# Nanobody substitutions at a site of mixed charge and nonpolar surface

How can one binder satisfy both acidic side chains, which are costly to strip of water, and neighbouring nonpolar ones? This site poses that problem. It lies on a putative fused transcriptional regulator/phosphomethylpyrimidine kinase from Nocardiopsaceae, possibly represented here by a single domain.

Target: MAFSDTASADLRRRIIDDIRALADFLDLNPDLPLGPHTRVEMVYFPHTDTEDEAFDEVADVAALLGRIPAWEGEHYVVEHTHGAGRYRAVAIPDDVRAAYRAWLTYTGHVRPD

Starting nanobody: EVQLQASGGGLVQAGGSLRLSCAASRSVDDMRLMGWYRQAPGKQRELVASIASSGRIYYPDSVKGRFAISRDNAENTVYLQMNSLKPEDTAVYYCNTLDRLFNEFWGQGTQVTVSS

Here is the predicted structure of the unmutated complex.
């Protein structure tokens, strides 16, 4: 089963190259603060027709990482941590997304699509 | 509720093989992720194989190439084939599953002892 929202091979390579370039930039600019709580995060969000399919993709990532997914608040998450860096797959339940969209519409900040 | 029954452990000589079985009381199709863990005395429990509902499989380097996880949907059973066993594989082995309602279930352990 393929993942629902993956970058093309060229774009994937560019994202990875951009991460390396950001590290070089920080190394060359030591006056920019990096604190003890600084984190670097990569996030994959499944883009599926049903939420159950999105939860299945998080479990697929969990199998690739040798980990078990868990709830982090209202998000279903699996992650790989390497020092200050982490890679995450995140699925958000439909009712949580619907509540956020309703909040945005009520406040007038952002029109839902 | 899911009940998991692990079996197939025993005493085996180094270089030997064992096949563990984990029979589930419900369809394994209802499970997002199923796995085998082991725990040796004085050590933390560690994952040794997992299989997602999609069929994606994980093994840590310590067992890769020697262990094989599989499932049989008709028998509602998950297997762990353990080949080329070493004394350091000695542990209690547990099966575990995560269902589609996000519940986690554990089987009782089965002892595997590998003599040198």
């Amino acid at each position: 089963m393929a993942f629902s929202d993956t970058a093309s091979a060229d774009l994937r390579r560019r994202i990875i190259d951009d991460i390396r370039a950001l590290a070089d930039f920080l190394d060359l600019n030591p006056d920019l603060p990096l604190g003890p709580h600084t984190r670097v995060e990569m996030v994959y969000f499944p883009h599926t027709d049903t939420e159950d399919e999105a939860f299945d993709e998080v479990a697929d990532v969990a199998a690739l990482l040798g980990r078990i997914p868990a709830w982090e608040g209202e998000h279903y998450v699996v992650e790989h941590t390497h020092g200050a860096g982490r890679y995450r797959a995140v699925a958000i339940p439909d009712d949580v997304r619907a509540a956020y969209r309703a909040w945005l519409t009520y406040t007038g900040h952002v029109r839902p699509d | 509720e899911v009940q998991l029954q692990a079996s197939g452990g025993g005493l085996v000589q180094a270089g030997g093989s064992l096949r563990l079985s984990c029979a589930a009381s419900r369809s394994v199709d209802d499970m997002r992720l199923m796995g085998w863990y082991r725990q040796a005395p004085g050590k933390q429990r560690e994952l040794v194989a997992s299989i997602a509902s999609s069929g994606r499989i994980y093994y840590p380097d310590s067992v890769k190439g020697r262990f094989a996880i599989s499932r049989d949907n008709a028998e509602n059973t998950v297997y762990l084939q353990m080949n080329s066993l070493k004394p350091e594989d000695t542990a209690v082995y547990y099966c575990n599953t995560l269902d589609r309602l996000f519940n986690e279930f554990w089987g009782q352990g089965t002892q595997v002892t590998v003599s040198s």

Nothing here is measured: the structures are predicted, and every effect on binding reflects a model's assessment of the interface. Residues are numbered sequentially along each chain, without antibody conventions. All substitutions are in the nanobody, and each design is compared with the baseline, the best design up to that point.

## Tyr58 to Leu

What happens with leucine at this CDR2 position? The design ranks far worse. Tyr58 lies against the target's Ala63, Leu65 and Gly66, but the variant cannot be docked with confidence, so its contacts offer no explanation.

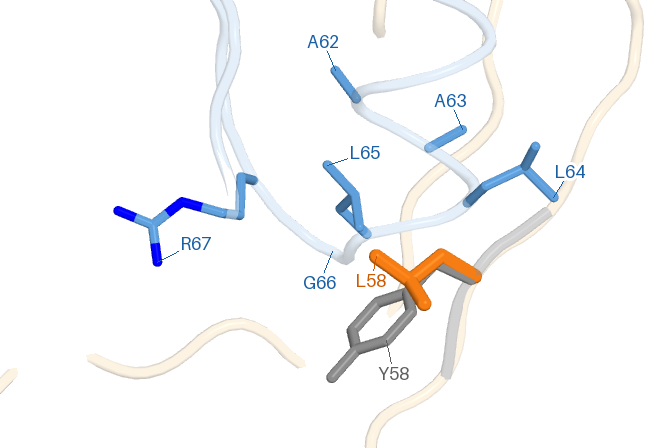
Tyr58 to Leu, overlaid on the earlier pose near target Ala63, Leu65 and Gly66, with the old side chain gray, the new orange and target residues blue. Only one of the repeated predictions is pictured each time, with dashes for its possible hydrogen bonds; only those that persist from model to model count as bonds in the text.

## Ser53 to Arg and Asn103 to Phe

How does this pairing of CDR2 and CDR3 substitutions fare? The ranking holds level. Ser53 only grazes the target's Asp56, whereas arginine forms salt bridges with it and Asp52. Position 103 makes no lasting contact either way. The binder's Arg32 and Arg100 already serve both aspartates, which may limit the gain.

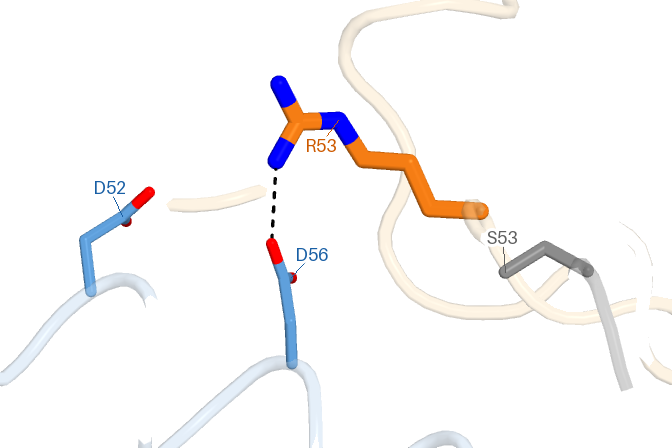
Ser53 to Arg beside target Asp52 and Asp56.

## Tyr58 to Phe

Does the tyrosine hydroxyl matter? The design ranks about the same without it. Phenylalanine still covers the target's Ala63, Leu65 and Gly66, suggesting that the ring supplies this packing. The baseline remains the starting design.

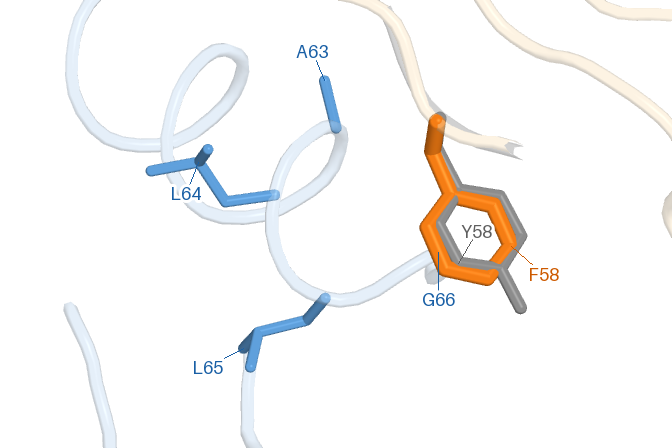
Tyr58 to Phe beside target Ala63, Leu65 and Gly66.

## Ser54 to Arg and Arg56 to Phe

What follows from shifting an arginine along CDR2? This design outperforms the baseline in silico and replaces it. Arg54 trades serine's hydrogen bond to the target's Asp60 for the salt bridge Arg56 previously made, and bonds to the backbone of Ala2. Phe56 rests against the target's Met1, Phe3, Asp60 and Leu64. The pair plausibly preserves the charge pairing while giving a largely nonpolar patch a better partner.

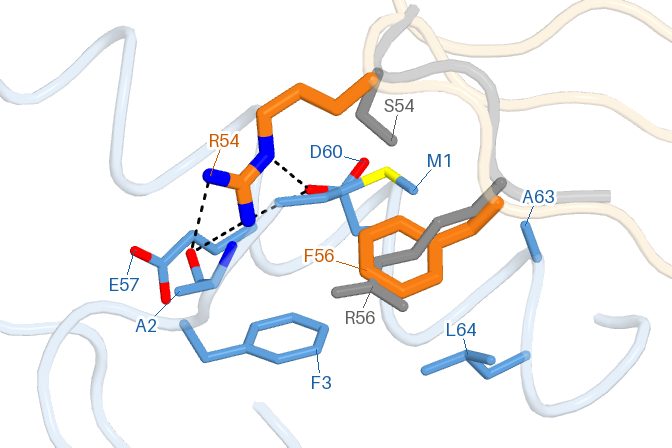
Ser54 to Arg and Arg56 to Phe near target Met1, Ala2, Phe3, Asp60 and Leu64.

## Gly55 to Pro and Leu98 to Met

What do a stiffer CDR2 and a more flexible CDR3 side chain bring? Together they rank worse. Proline loses glycine's faint contact with the target's Met1. Leu98 sits against the target's Pro69, while methionine merely brushes Ile68, Pro69 and Tyr76. Looser packing or loop strain could be responsible.

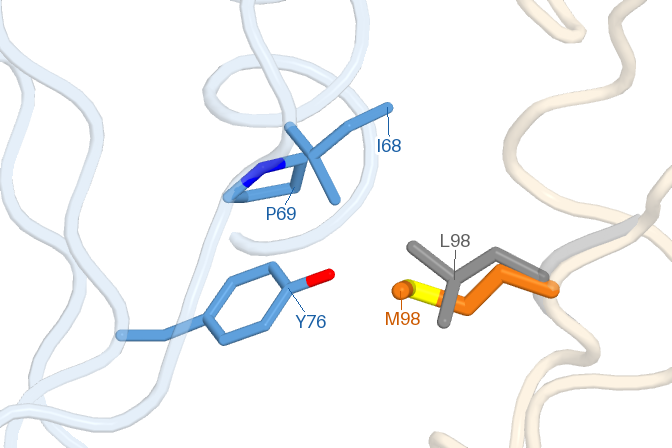
Leu98 to Met near target Ile68, Pro69 and Tyr76.

## Arg54 to Gly and Tyr58 to Pro

How does CDR2 respond to glycine and proline? The design underperforms severely in silico, and no reliable complex emerges. It gives up both the salt bridge to the target's Asp60 and the ring over Ala63, Leu65 and Gly66, so neither loss alone can be blamed.

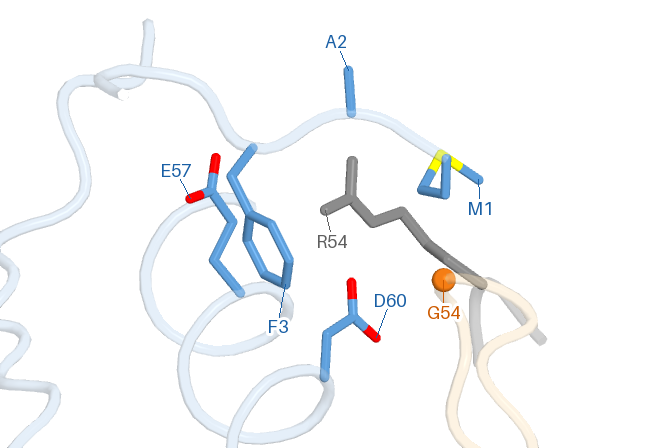
Arg54 to Gly near target Met1, Ala2 and Asp60.

## Arg54 to Ile and Gly55 to Thr

Do branched side chains suit this loop? The design ranks worse. Neither new residue keeps a stable contact, and the binder's Phe56 parts from the target's Met1. Isoleucine cannot replace arginine's salt bridge to Asp60, a likely contributor.

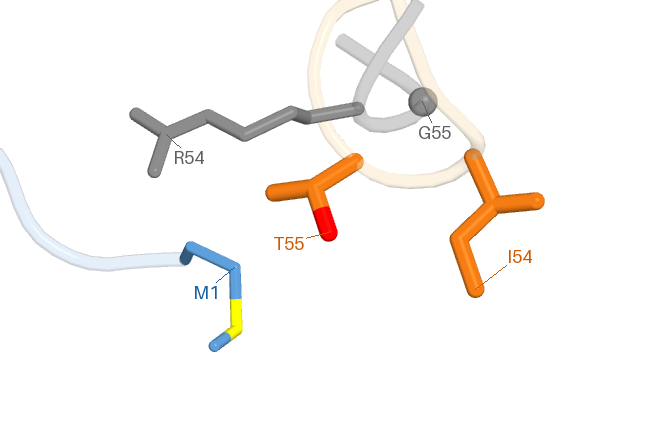
Arg54 to Ile and Gly55 to Thr near target Met1, with the old binder overlaid on the new pose.

## Ile57 to Lys and Tyr58 to Gly

What if position 58 loses its side chain while its neighbour gains a charge? The ranking is essentially unchanged. Lys57, like isoleucine, hardly meets the target. The ring's packing disappears, but Gly58's backbone and the binder's Ser50 now hydrogen-bond to the backbone of target Ala63, perhaps compensating. The baseline keeps Ile57 and Tyr58.

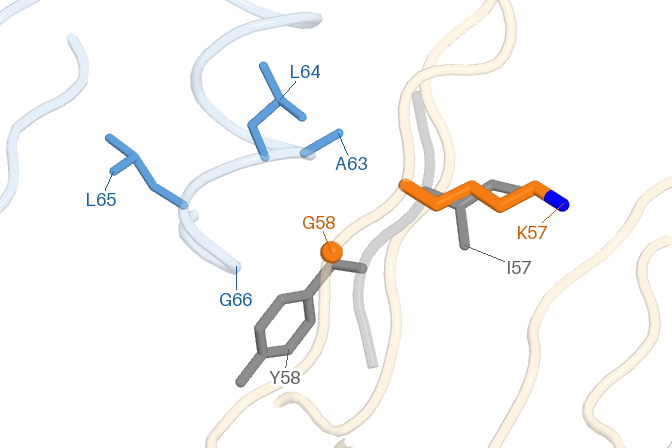
Ile57 to Lys and Tyr58 to Gly near target Ala63 to Gly66.

## Arg32 to His and Arg54 to Gln

Can other polar residues stand in for these arginines? The result ranks far worse, with no dependable binding geometry. In CDR1, Arg32 pairs with the target's Asp52 and Asp56 and leans on Phe55, while Arg54 pairs with Asp60. The replacements are shorter and largely uncharged, probably leaving the acidic helix poorly matched.

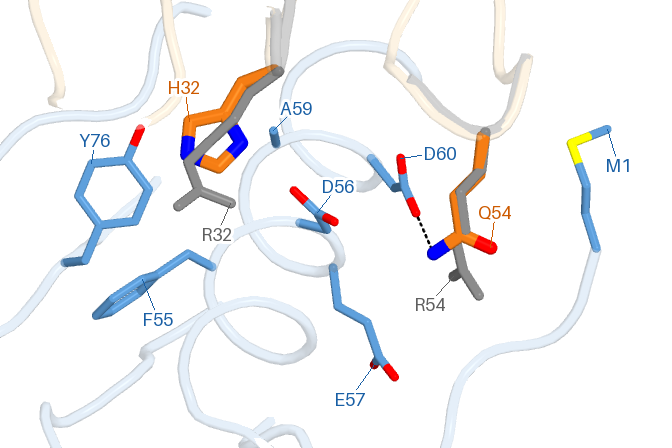
Arg32 to His and Arg54 to Gln near target Phe55, Asp56 and Asp60.

## Tyr58 to Leu, alongside Arg54 and Phe56

How does leucine fare in the current baseline? It underperforms in silico again. It touches the target's Leu64 instead of Ala63, Leu65 and Gly66, although the binder's Ser50 gains a bond to Ala63's backbone. Leucine may offer neither a ring's flat coverage nor glycine's close approach.

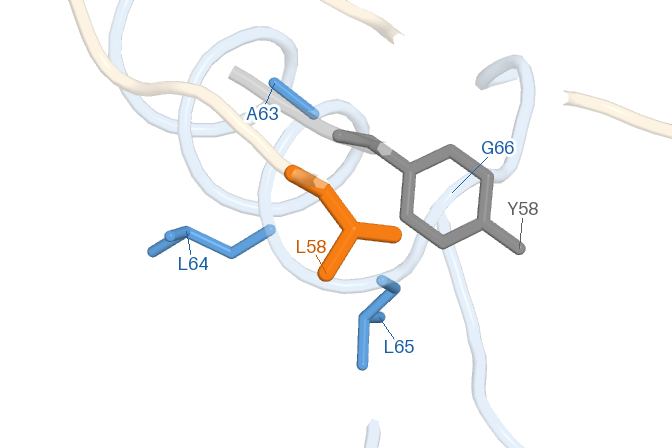
Tyr58 to Leu beside target Ala63 to Gly66.

## Ala52 to Ser and Ser53 to Arg

What do a hydroxyl and another charge do in CDR2? The design ranks better and becomes the baseline. Ser52 keeps alanine's packing against the target's Asp60 and adds a hydrogen bond. Arg53 turns a glancing contact into a salt bridge with target Asp56, which the binder's Arg100 relinquishes. Arg53 brought no gain in its earlier pairing, so serine may matter more, but neither is tested alone.

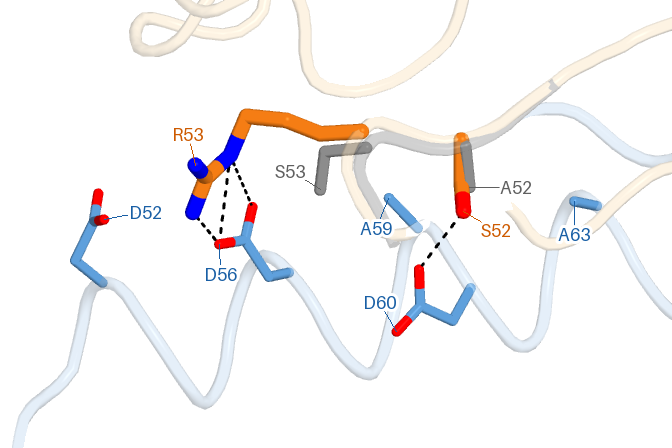
Ala52 to Ser and Ser53 to Arg near target Asp56 and Asp60.

## Phe102 to Asn

What happens when a CDR3 ring becomes a small amide? It outperforms the baseline in silico and is carried forward. Phenylalanine nestles against the target's Phe55, Trp71 and Tyr76. Asparagine retains the Tyr76 contact and hydrogen-bonds to both Tyr76 and the backbone of Pro69. The binder's Arg32 also gains packing against target Ala59 and Tyr76. This aromatic corner apparently rewards satisfying its polar groups.

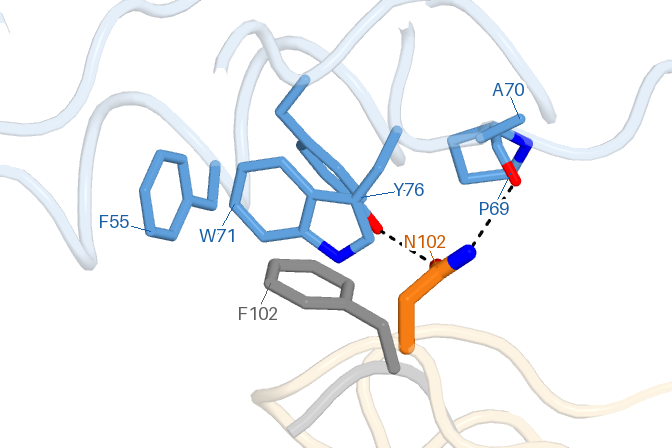
Phe102 to Asn among target Phe55, Pro69, Trp71 and Tyr76.

## Ser52 to Gly and Arg54 to Gly

How does CDR2 manage without these side chains? It ranks far worse. The hydrogen bond from Ser52 and salt bridge from Arg54, both to the target's Asp60, vanish. The binder's backbone at positions 53 and 54 bonds to Asp60 instead, evidently an inadequate replacement, though extra loop flexibility could also contribute.

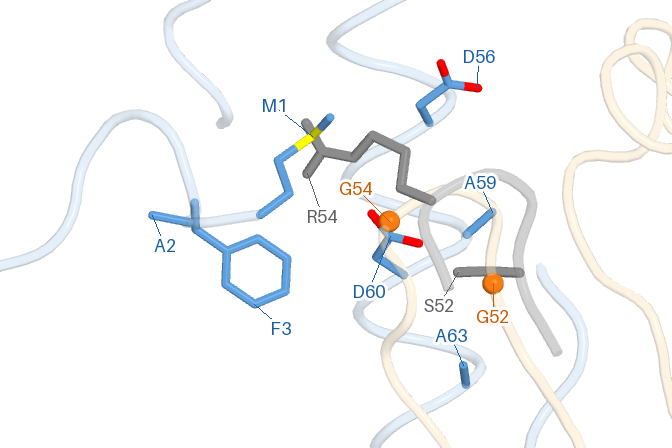
Ser52 to Gly and Arg54 to Gly near target Asp56, Asp60 and Ala63.

## Gly55 to Trp

What does bulk do at position 55? The ranking stays about where it was. Glycine skims the target's Met1, and tryptophan finds no consistent partner, suggesting that it points away from the interface. The baseline keeps glycine.

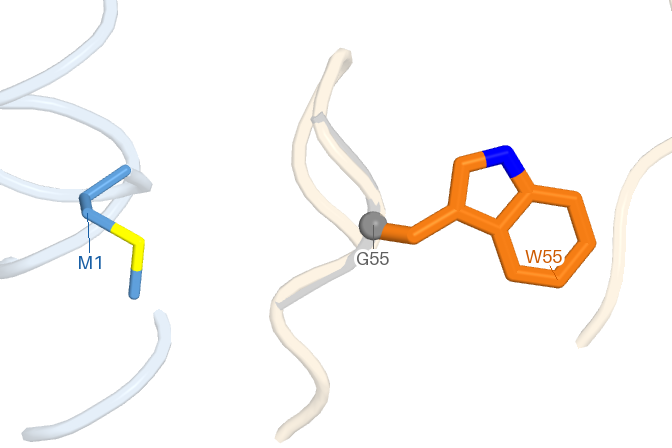
Gly55 to Trp near target Met1.

## Tyr58 to Phe, alongside Ser52, Arg53 and Asn102

Does the hydroxyl matter in this setting? The design ranks on a par with the baseline. Phenylalanine stays against the target's Leu65 and Gly66, and losing Ala63 has no evident cost. Tyrosine is retained.

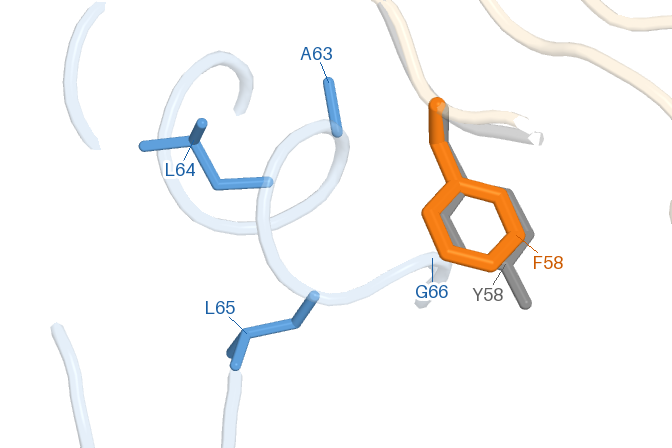
Tyr58 to Phe beside target Ala63, Leu65 and Gly66.

## Phe56 to Tyr and Leu98 to Glu

What comes of making both positions more polar? The design underperforms in silico. Tyr56 keeps phenylalanine's contacts. Glu98 abandons the target's Pro69 and hydrogen-bonds to Tyr76, while the binder's Asn102 loses its bond to that residue. This competition, or added negative charge near an acidic surface, may be the cost, though Tyr56 cannot be ruled out.

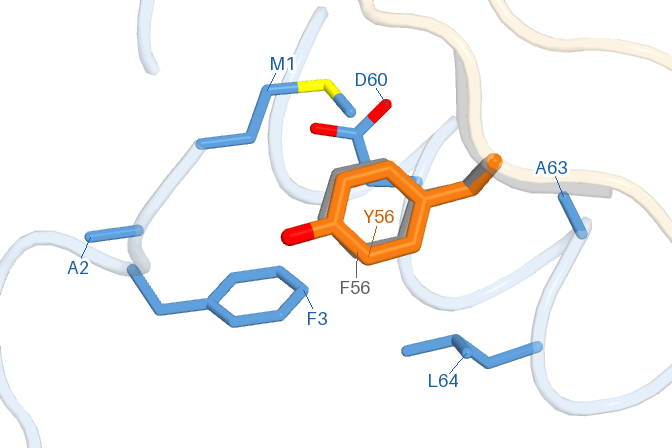
Phe56 to Tyr near target Met1, Phe3, Asp60 and Leu64.

## What the target wants from a binder

The best design carries Ala52 to Ser, Ser53 to Arg, Ser54 to Arg, Arg56 to Phe and Phe102 to Asn. It ranks far better than the start, with a confidently predicted interface.

Final nanobody: EVQLQASGGGLVQAGGSLRLSCAASRSVDDMRLMGWYRQAPGKQRELVASISRRGFIYYPDSVKGRFAISRDNAENTVYLQMNSLKPEDTAVYYCNTLDRLNNEFWGQGTQVTVSS

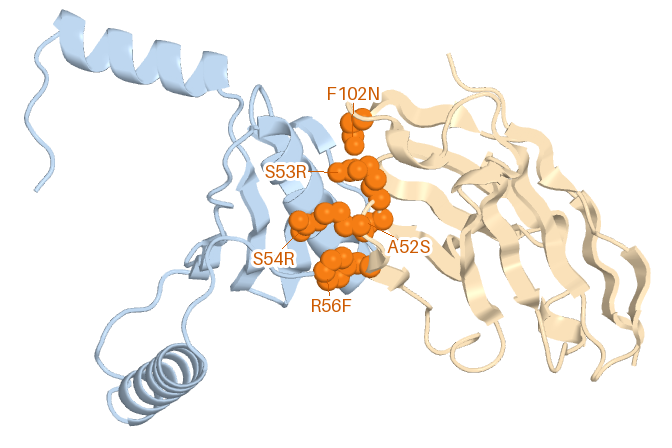
The final complex, with the target pale blue, the binder pale orange and side chains that differ from the start as orange spheres.

The predictions favor positive charge along the target's acidic helix. The binder's Arg32, Arg53 and Arg100 serve Asp52 and Asp56, while Arg54 and the Ser52 hydroxyl serve Asp60.

Beside that helix, they favor nonpolar packing: binder Phe56 against target Met1, Phe3 and Leu64, tyrosine or phenylalanine at 58 over Leu65 and Gly66, and Leu98 against Pro69. At binder position 102, they prefer asparagine, bonded to target Tyr76 and the Pro69 backbone, over phenylalanine.

The clearest substitution to avoid is leucine at 58. Every design that replaces Arg54 or Leu98 also ranks worse, though always alongside another substitution, so the predictions favor keeping both without establishing what each contributes alone.